The target is methylmalonyl-CoA mutase, a vitamin B12-dependent enzyme, and the sequence used here may cover just one domain.

Target sequence: MGDEKRIKVLVAKPGLDGHDRGAKVVAQALKAAGMEVIYSGLHKTVDQIVNIAIQEDVDVIGLSIMSGAHIPISQKLFKRLAEKGITDKAVFVGGVIPGQDIPKLMEIGVTGVFPGGTPLSETIAFLKKTAKRV

The site combines helices, strands and loops. It includes a helical stretch carrying Ile102, Pro103 and Met106, a strand through Val113 and Phe114, the loop around Thr118, and another helical stretch carrying Glu122, Phe126 and Lys129. The binder is a nanobody, with three variable loops (CDR1 to CDR3) on a supporting framework.

Starting nanobody: QVQLVESGGGLVQPGGSLRLSCVASGFTFDVLYMNWFRQAPGKEREFVAGVMVYIDYPYYADSVKGRFTVSRDDAKNTVYLQMNSLKPEDTGVYYCKRTYYEGKETLWGQGTQVTVSS

This is the structural model for those sequences.
């Protein structure tokens, strides 16, 4: 039995995206992999997501975005994090993400992008590696 | 210290093909992303294609999708860009770019010239 620190992940669906099945599957897989998972539910604003992330002191903010609004949502998230002086949280974006938008998300500051169809095992392995490096 | 070296550029006619290579030295493939960008004279550098290394996921700009293919040879620390059905608008200096997790540090190669002209 170890004193190994558990990675704490917020799984969030921002905006008007009403499709939560994939996000719940991801949250369950992360929990099964030994992470502490908080699922925010549907229709959170960026400000609400940031507040939850601070209150829960999460290591990772995971956004599940199917609406096509991944660029503006990510820009707003990073603006709010910067305004609050938060630099210690990794941000992942999953969902319906066109290929040309992946480098744009990286330039915004997103640590990892997981387009639909990414195997959950690879997502978990990458999250474990990158979350401890922030 | 890590270096990226592009090769494979040249002069080709419209409809032709080229394969670009980007060799990384002095480091293992513990990288987040390997991307290809291009820059025509007087224009901004634009994204062309890339791969997310940890999940082996290639992705493309709309302007090249279906014509260009990214591939890897991990034993040679090399990423390739296969360019088919080349058009004059594909002309430019092609750069590879590497991004890895720590500080999202980025490295650029020196570039290789691609000219598509009749």
């Amino acid at each position: 039995m170890g004193d190994e620190k558990r990675i704490k992940v917020l799984v969030a669906k921002p905006g008007l995206d009403g499709h939560d099945r994939g996000a719940k599957v991801v949250a369950q897989a992360l929990k099964a992999a030994g992470m502490e998972v908080i699922y925010s539910g549907l229709h959170k604003t960026v400000d609400q997501i940031v507040n939850i992330a601070i209150q829960e002191d999460v290591d990772v903010i995971g956004l599940s975005i199917m609406s096509g609004a991944h660029i503006p949502i990510s820009q707003k998230l990073f603006k709010r994090l910067a305004e609050k002086g938060i630099t210690d949280k990794a941000v992942f974006v999953g969902g319906v993400i066109p290929g040309q938008d992946i480098p744009k998300l990286m330039e915004i500051g997103v640590t990892g992008v997981f387009p639909g169809g990414t195997p959950l095992s690879e997502t978990i392995a990458f999250l474990k590696k990158t979350a401890k490096r922030v | 210290q890590v270096q990226l070296v592009e090769s494979g550029g040249g002069l080709v006619q419209p409809g032709g093909s080229l394969r670009l290579s980007c060799v990384a030295s002095g480091f293992t493939f513990d990288v987040l992303y390997m991307n290809w960008f291009r820059q025509a004279p007087g224009k901004e550098r634009e994204f062309v294609a890339g791969v997310m290394v940890y999940i082996d996921y290639p992705y493309y700009a709309d302007s090249v999708k279906g014509r260009f293919t990214v591939s890897r040879d991990d034993a040679k620390n090399t990423v390739y860009l296969q360019m088919n059905s080349l058009k004059p608008e594909d002309t430019g200096v092609y750069y590879c770019k590497r991004t890895y997790y720590e500080g999202k540090e980025t490295l650029w190669g020196q570039g290789t010239q691609v000219t598509v002209s009749s």

Both chains are numbered sequentially, so nanobody positions do not follow an antibody numbering scheme. Every structure and every shift in binding below comes from computation, not experiment. Each round makes swaps in the working design, the best nanobody so far.

## Round 1: Positions 55 and 102

Ile55→Thr in CDR2 and Glu102→Gln in CDR3 leave predicted binding about the same. Ile55 lies against the target's Phe114, Thr118 and Glu122, while the smaller threonine reaches only Glu122. Neutral glutamine gives up a salt bridge to target Arg133 and rests on Val134 instead, suggesting that the bridge is dispensable. The starting nanobody remains the working design.

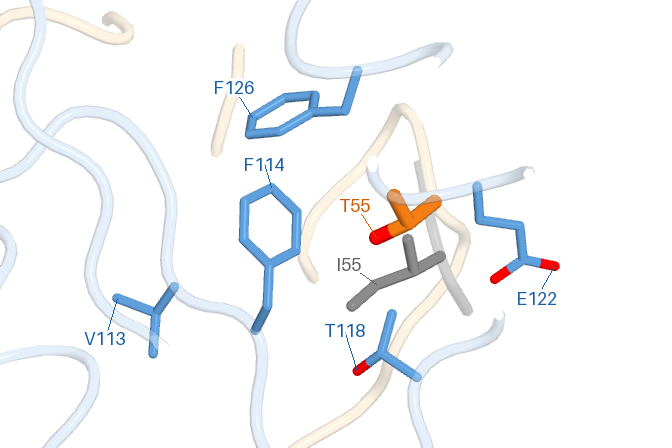
Ile55→Thr near target Phe114, Thr118 and Glu122, with the old side chain gray, the new one orange and target residues blue. Dashes in these pictures mark polar contacts in a single prediction; some don't hold up in repeat predictions, and the text doesn't count them.

## Round 2: Positions 33, 52, 55 and 59

Tyr33→Met in CDR1, with Met52→Val, Ile55→Tyr and Tyr59→Val in CDR2, is expected to reduce affinity sharply. The original residues cover a broad, largely nonpolar target surface that includes Ile102, Met106, Val113 and Phe114. Reshaping them together may spoil that fit, but the variant cannot be placed reliably, and no single swap can be blamed.

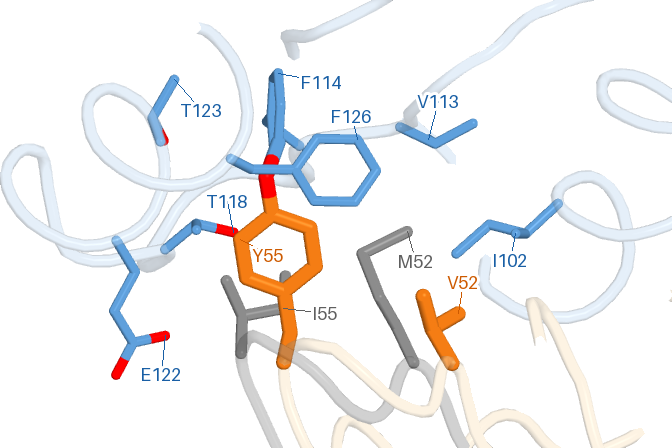
Ile55→Tyr and Met52→Val, with target Ile102, Val113, Phe114 and Phe126.

## Round 3: Positions 54 and 101

With Tyr54→Met in CDR2 and Tyr101→Asn in CDR3, computed binding goes down. Tyr54 leans on target Phe126 and Lys129 and hydrogen-bonds to the lysine. Tyr101 touches target Thr130 and Arg133 and bonds to their backbone. Losing the rings and their hydroxyls may cost these interactions, though the new arrangement is uncertain.

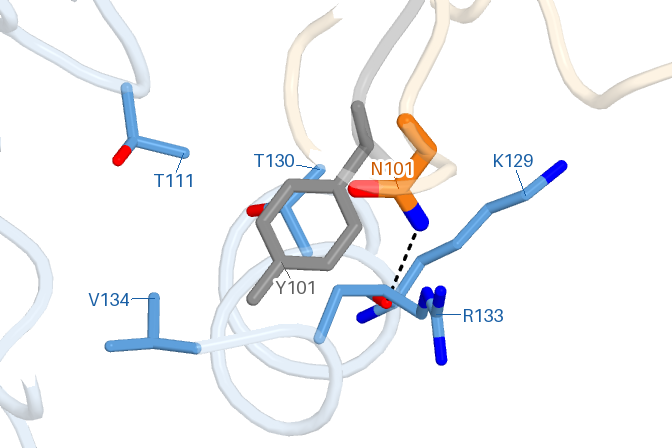
Tyr101→Asn beside target Thr111, Thr130 and Arg133.

## Round 4: Position 101

Tyr101→Pro alone is predicted to boost binding and enters the working design. Proline leaves the tyrosine's partners for target Thr111, and the nanobody shifts on the site. Its Val31 now meets target Phe126 and Lys129, and its framework Phe37 meets target Pro103, while its Leu32, Ile55 and Tyr59 give up some contact.

Proline restricts the backbone, so the benefit may come from a CDR3 shape that seats the whole nanobody better.

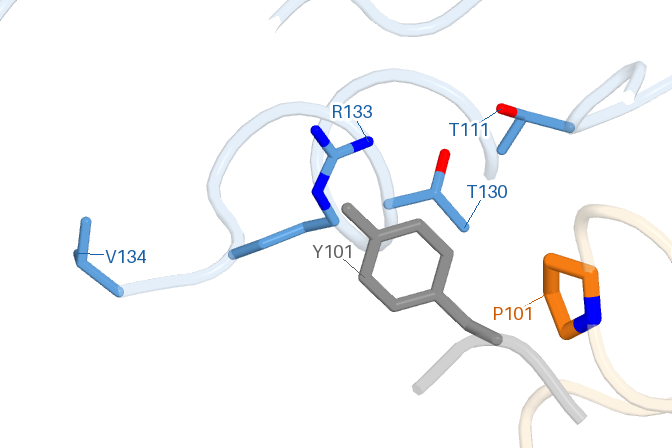
Tyr101→Pro, with target Thr111, Thr130, Arg133 and Val134.

## Round 5: Positions 55 and 102

Ile55→Val with Glu102→Leu brings a large predicted loss. Ile55 now touches target Phe114, Glu122 and Phe126, and the shorter valine misses both rings. Since the shift, Glu102 hydrogen-bonds to target Thr111 and pairs backbone to backbone with Val110. Leucine sits against target Thr111 and Arg133 without those bonds, and the nanobody's Tyr33 also loses its bond to the Thr111 backbone. Either swap could be responsible.

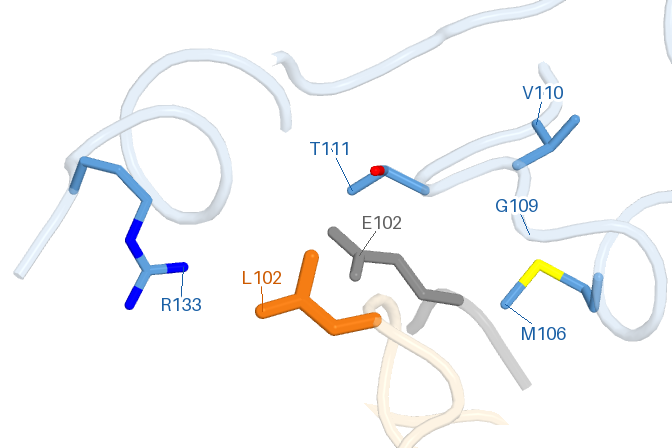
Glu102→Leu near target Val110, Thr111 and Arg133.

## Round 6: Positions 31, 54, 101 and 102

The combination of Val31→Trp, Tyr54→Val, Pro101→His and Glu102→Trp ranks far worse. Val31, in CDR1, and Tyr54 both lie on target Phe126 and Lys129, while the CDR3 pair sits at target Thr111. No dependable complex emerges, so crowding by the larger CDR3 side chains is only one possible cause.

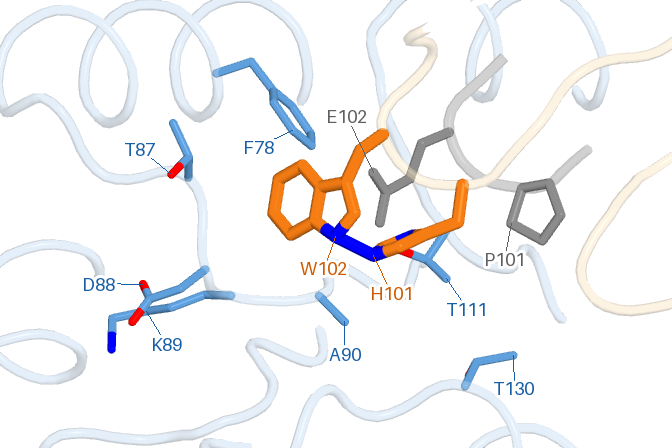
Glu102→Trp and Pro101→His among target Thr87, Ala90, Thr111 and Thr130.

## Round 7: Positions 101 and 103

Pro101→Ser and Gly103→Leu, both in CDR3, are predicted to diminish binding greatly. Proline's contact with target Thr111 and glycine's backbone hydrogen bond to target Met106 disappear, and neither replacement stays on the target. The nanobody moves again, losing the contacts its Val31 and Phe37 gained in round 4. Proline and glycine both have unusual backbone preferences, so the loop's shape may depend on either.

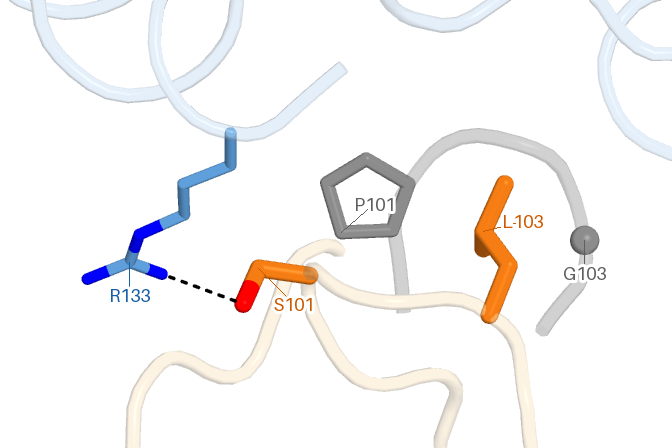
Pro101→Ser and Gly103→Leu near target Arg133, with the old nanobody overlaid on the new pose.

## Round 8: Position 35

Asn35→Leu in CDR1 sends computed binding steeply down. Asn35 has no lasting contact with the target, and the variant's placement is unclear, so contacts do not explain the result. The asparagine may support the nanobody's own structure.

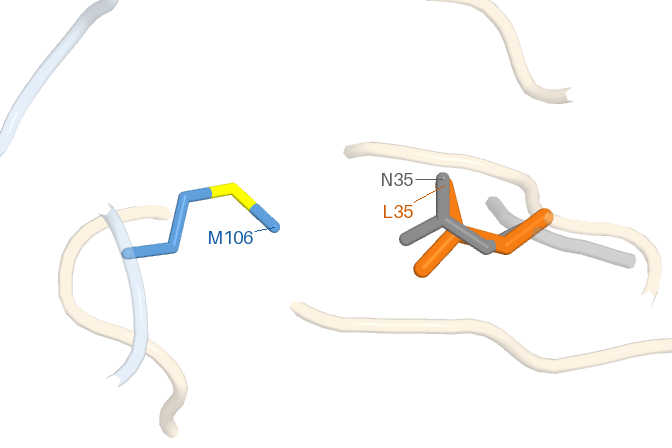
Asn35→Leu, shown with target Met106.

## Round 9: Position 59

A large predicted loss follows Tyr59→Arg. The tyrosine rests on target Gly99 and Ile102, a nonpolar patch that plausibly suits a flat ring better than a flexible, charged side chain. Where the arginine would sit remains uncertain.

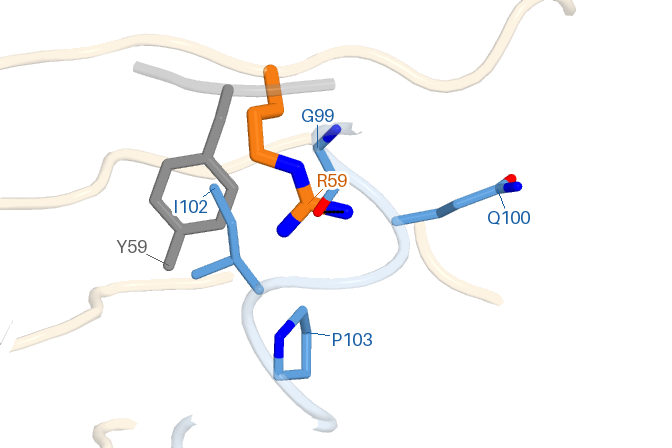
Tyr59→Arg beside target Gly99, Gln100, Ile102 and Pro103.

## Round 10: Positions 57 and 102

Tyr57→Asn in CDR2 and Glu102→Arg are together expected to enhance affinity, and both join Pro101 in the working design. Asparagine trades the tyrosine's packing against target Pro115 and Thr118 for a hydrogen bond to Thr118. Arginine keeps the backbone pairing with target Val110, still touches Thr111, and is long enough to bond to the Thr87 backbone. The nanobody's Met52 also gains contact with target Phe114 and Phe126. The contributions of the two swaps cannot be separated.

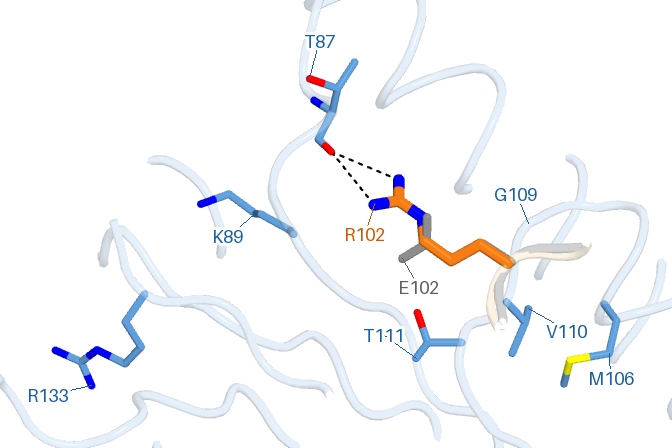
Glu102→Arg, with target Thr87, Val110 and Thr111.

## Round 11: Position 31

On its own, Val31→Trp ranks worse. Tryptophan keeps valine's contacts with target Phe126 and Lys129 and adds Ala125. However, the nanobody's Asp30 loses its salt bridge to Lys129, and its Tyr54 comes away from Phe126 and Lys129. The bulky ring seems to gain ground at its neighbours' expense.

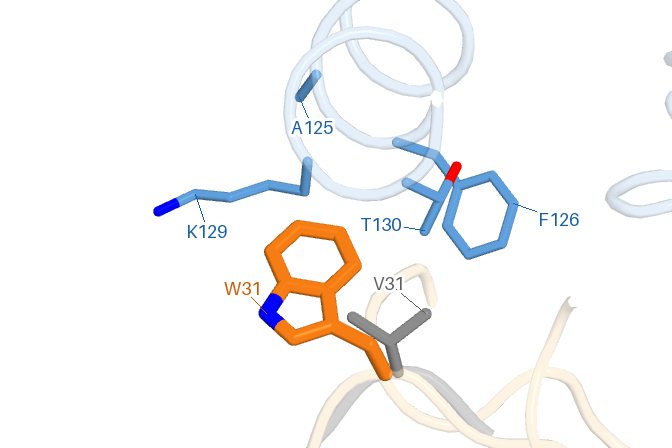
Val31→Trp against target Ala125, Phe126 and Lys129.

## Round 12: Positions 31, 56, 57 and 106

Val31→Trp, Asp56→Ser, Asn57→Pro and Thr106→Ser yield a predicted gain, and all four are carried forward. In CDR2, Asp56 has no stable partner on the target, whereas serine hydrogen-bonds to target Glu122 with its hydroxyl and to Thr118 and Glu122 with its backbone. Pro57 exchanges the asparagine's bond to target Thr118 for contact with Gly117. Position 106, in CDR3, makes no lasting contact before or after.

Trp31 has the same partners as in round 11, and the nanobody's Asp30 bridge is again lost, so the difference appears to lie with the accompanying swaps. Removing a negative charge near target Glu122 and stiffening CDR2 are both plausible reasons, though neither is tested alone.

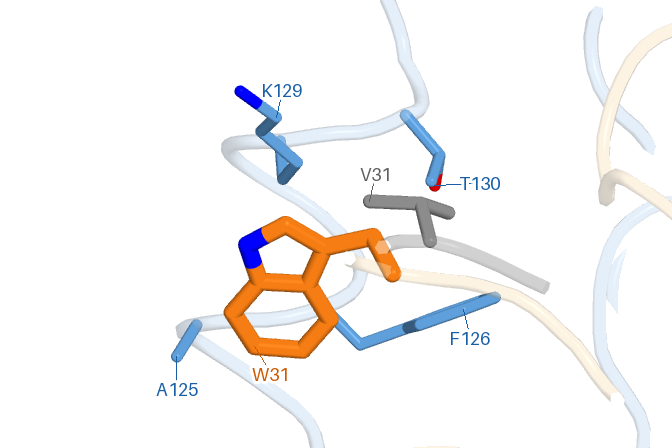
Val31→Trp, with target Ala125, Phe126, Lys129 and Thr130.

## Round 13: Positions 56 and 101

Ser56→Asn with Pro101→Phe is expected to reduce affinity substantially. Asparagine retains only the backbone bond to target Glu122, and the neighbouring Pro57 leaves target Gly117. Pro101 by now lies on target Phe126 and Thr130, and phenylalanine keeps these while adding Thr111. The cost may lie in the lost CDR2 bonds, a looser CDR3, or both.

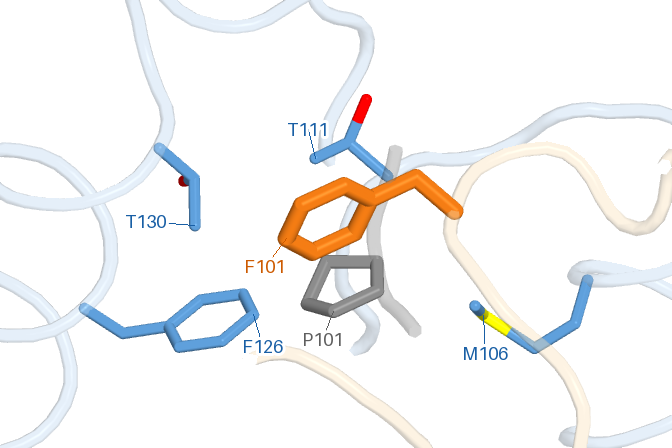
Pro101→Phe among target Met106, Thr111, Phe126 and Thr130.

## Round 14: Position 101

Pro101→Ile by itself ranks far worse. Isoleucine also adds target Thr111 to proline's partners, yet contacts elsewhere fall away: the nanobody's Trp31, Phe37 and Phe47 lose target Ala125, Pro103 and Gly99, respectively. This suggests that proline helps position the whole interface, which extra local packing cannot make up for.

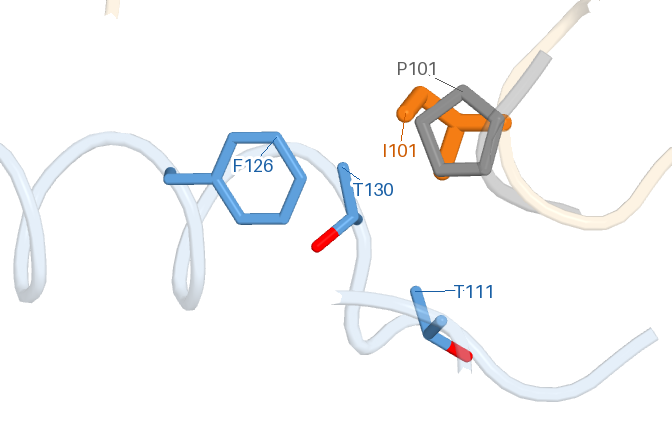
Pro101→Ile beside target Thr111, Phe126 and Thr130.

## Round 15: Positions 33, 54, 55 and 59

Computed binding goes down sharply with Tyr33→Phe, Tyr54→Asn, Ile55→Leu and Tyr59→Ala. Beforehand, Tyr33 rests on target Met106, Ile55 on target Glu122 and Phe126, and Tyr59 on target Ile102, while Tyr54 only grazes Glu122. Removing the ring at position 59 may contribute, in line with round 9, but the modelled complex is too uncertain to show it.

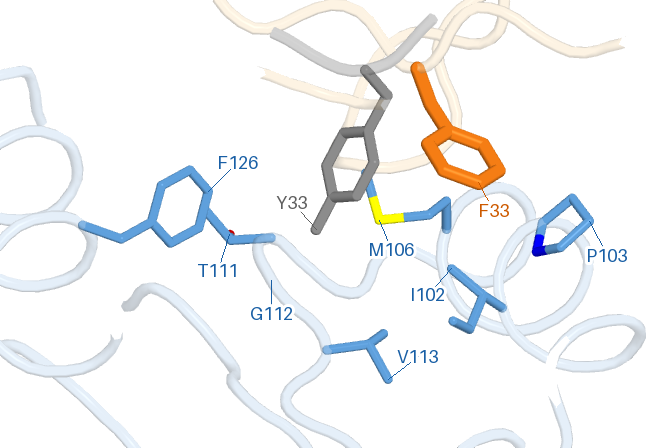
Tyr33→Phe near target Met106, Thr111 and Val113.

## What this target wants

The best design overall comes from round 12. It carries Val31→Trp, Asp56→Ser, Tyr57→Pro, Tyr101→Pro, Glu102→Arg and Thr106→Ser, ranks far better than the start, and has a confidently predicted interface.

Final nanobody: QVQLVESGGGLVQPGGSLRLSCVASGFTFDWLYMNWFRQAPGKEREFVAGVMVYISPPYYADSVKGRFTVSRDDAKNTVYLQMNSLKPEDTGVYYCKRTYPRGKESLWGQGTQVTVSS

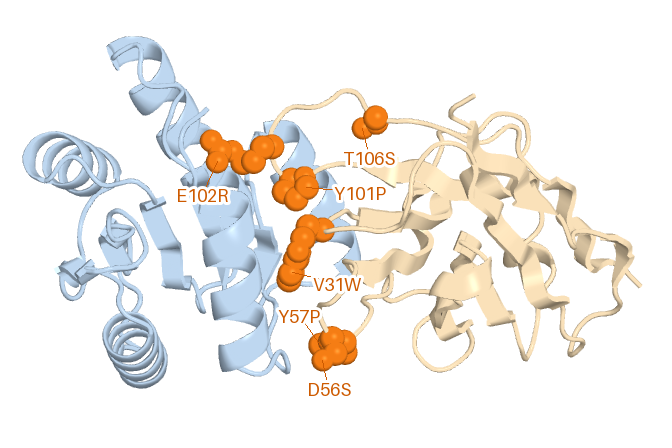
The final complex, with the target pale blue, the nanobody pale orange and side chains that differ from the start as orange spheres.

The predictions favor nonpolar cover on both helical patches. The nanobody's Trp31, Met52, Ile55 and Pro101 gather around target Phe126, although tryptophan is favored only alongside the other round 12 swaps. Its aromatic Tyr33, Phe37, Phe47 and Tyr59 cover the target from Gly99 to Met106.

Around these patches, they favor well-placed hydrogen bonds: a small serine at 56 for target Thr118 and Glu122, next to a proline at 57; framework Asp62 for target Gln100; and a long arginine at 102, which in the final design reaches the backbone of target Thr130 and Lys132.

Proline at nanobody position 101 is the best-supported single preference. The predictions argue against replacing it, even with a larger hydrophobic residue, and against leucine at 35 or arginine at 59. Less certainly, because those swaps come in combinations, they favor keeping Gly103 and avoiding leucine or tryptophan at 102.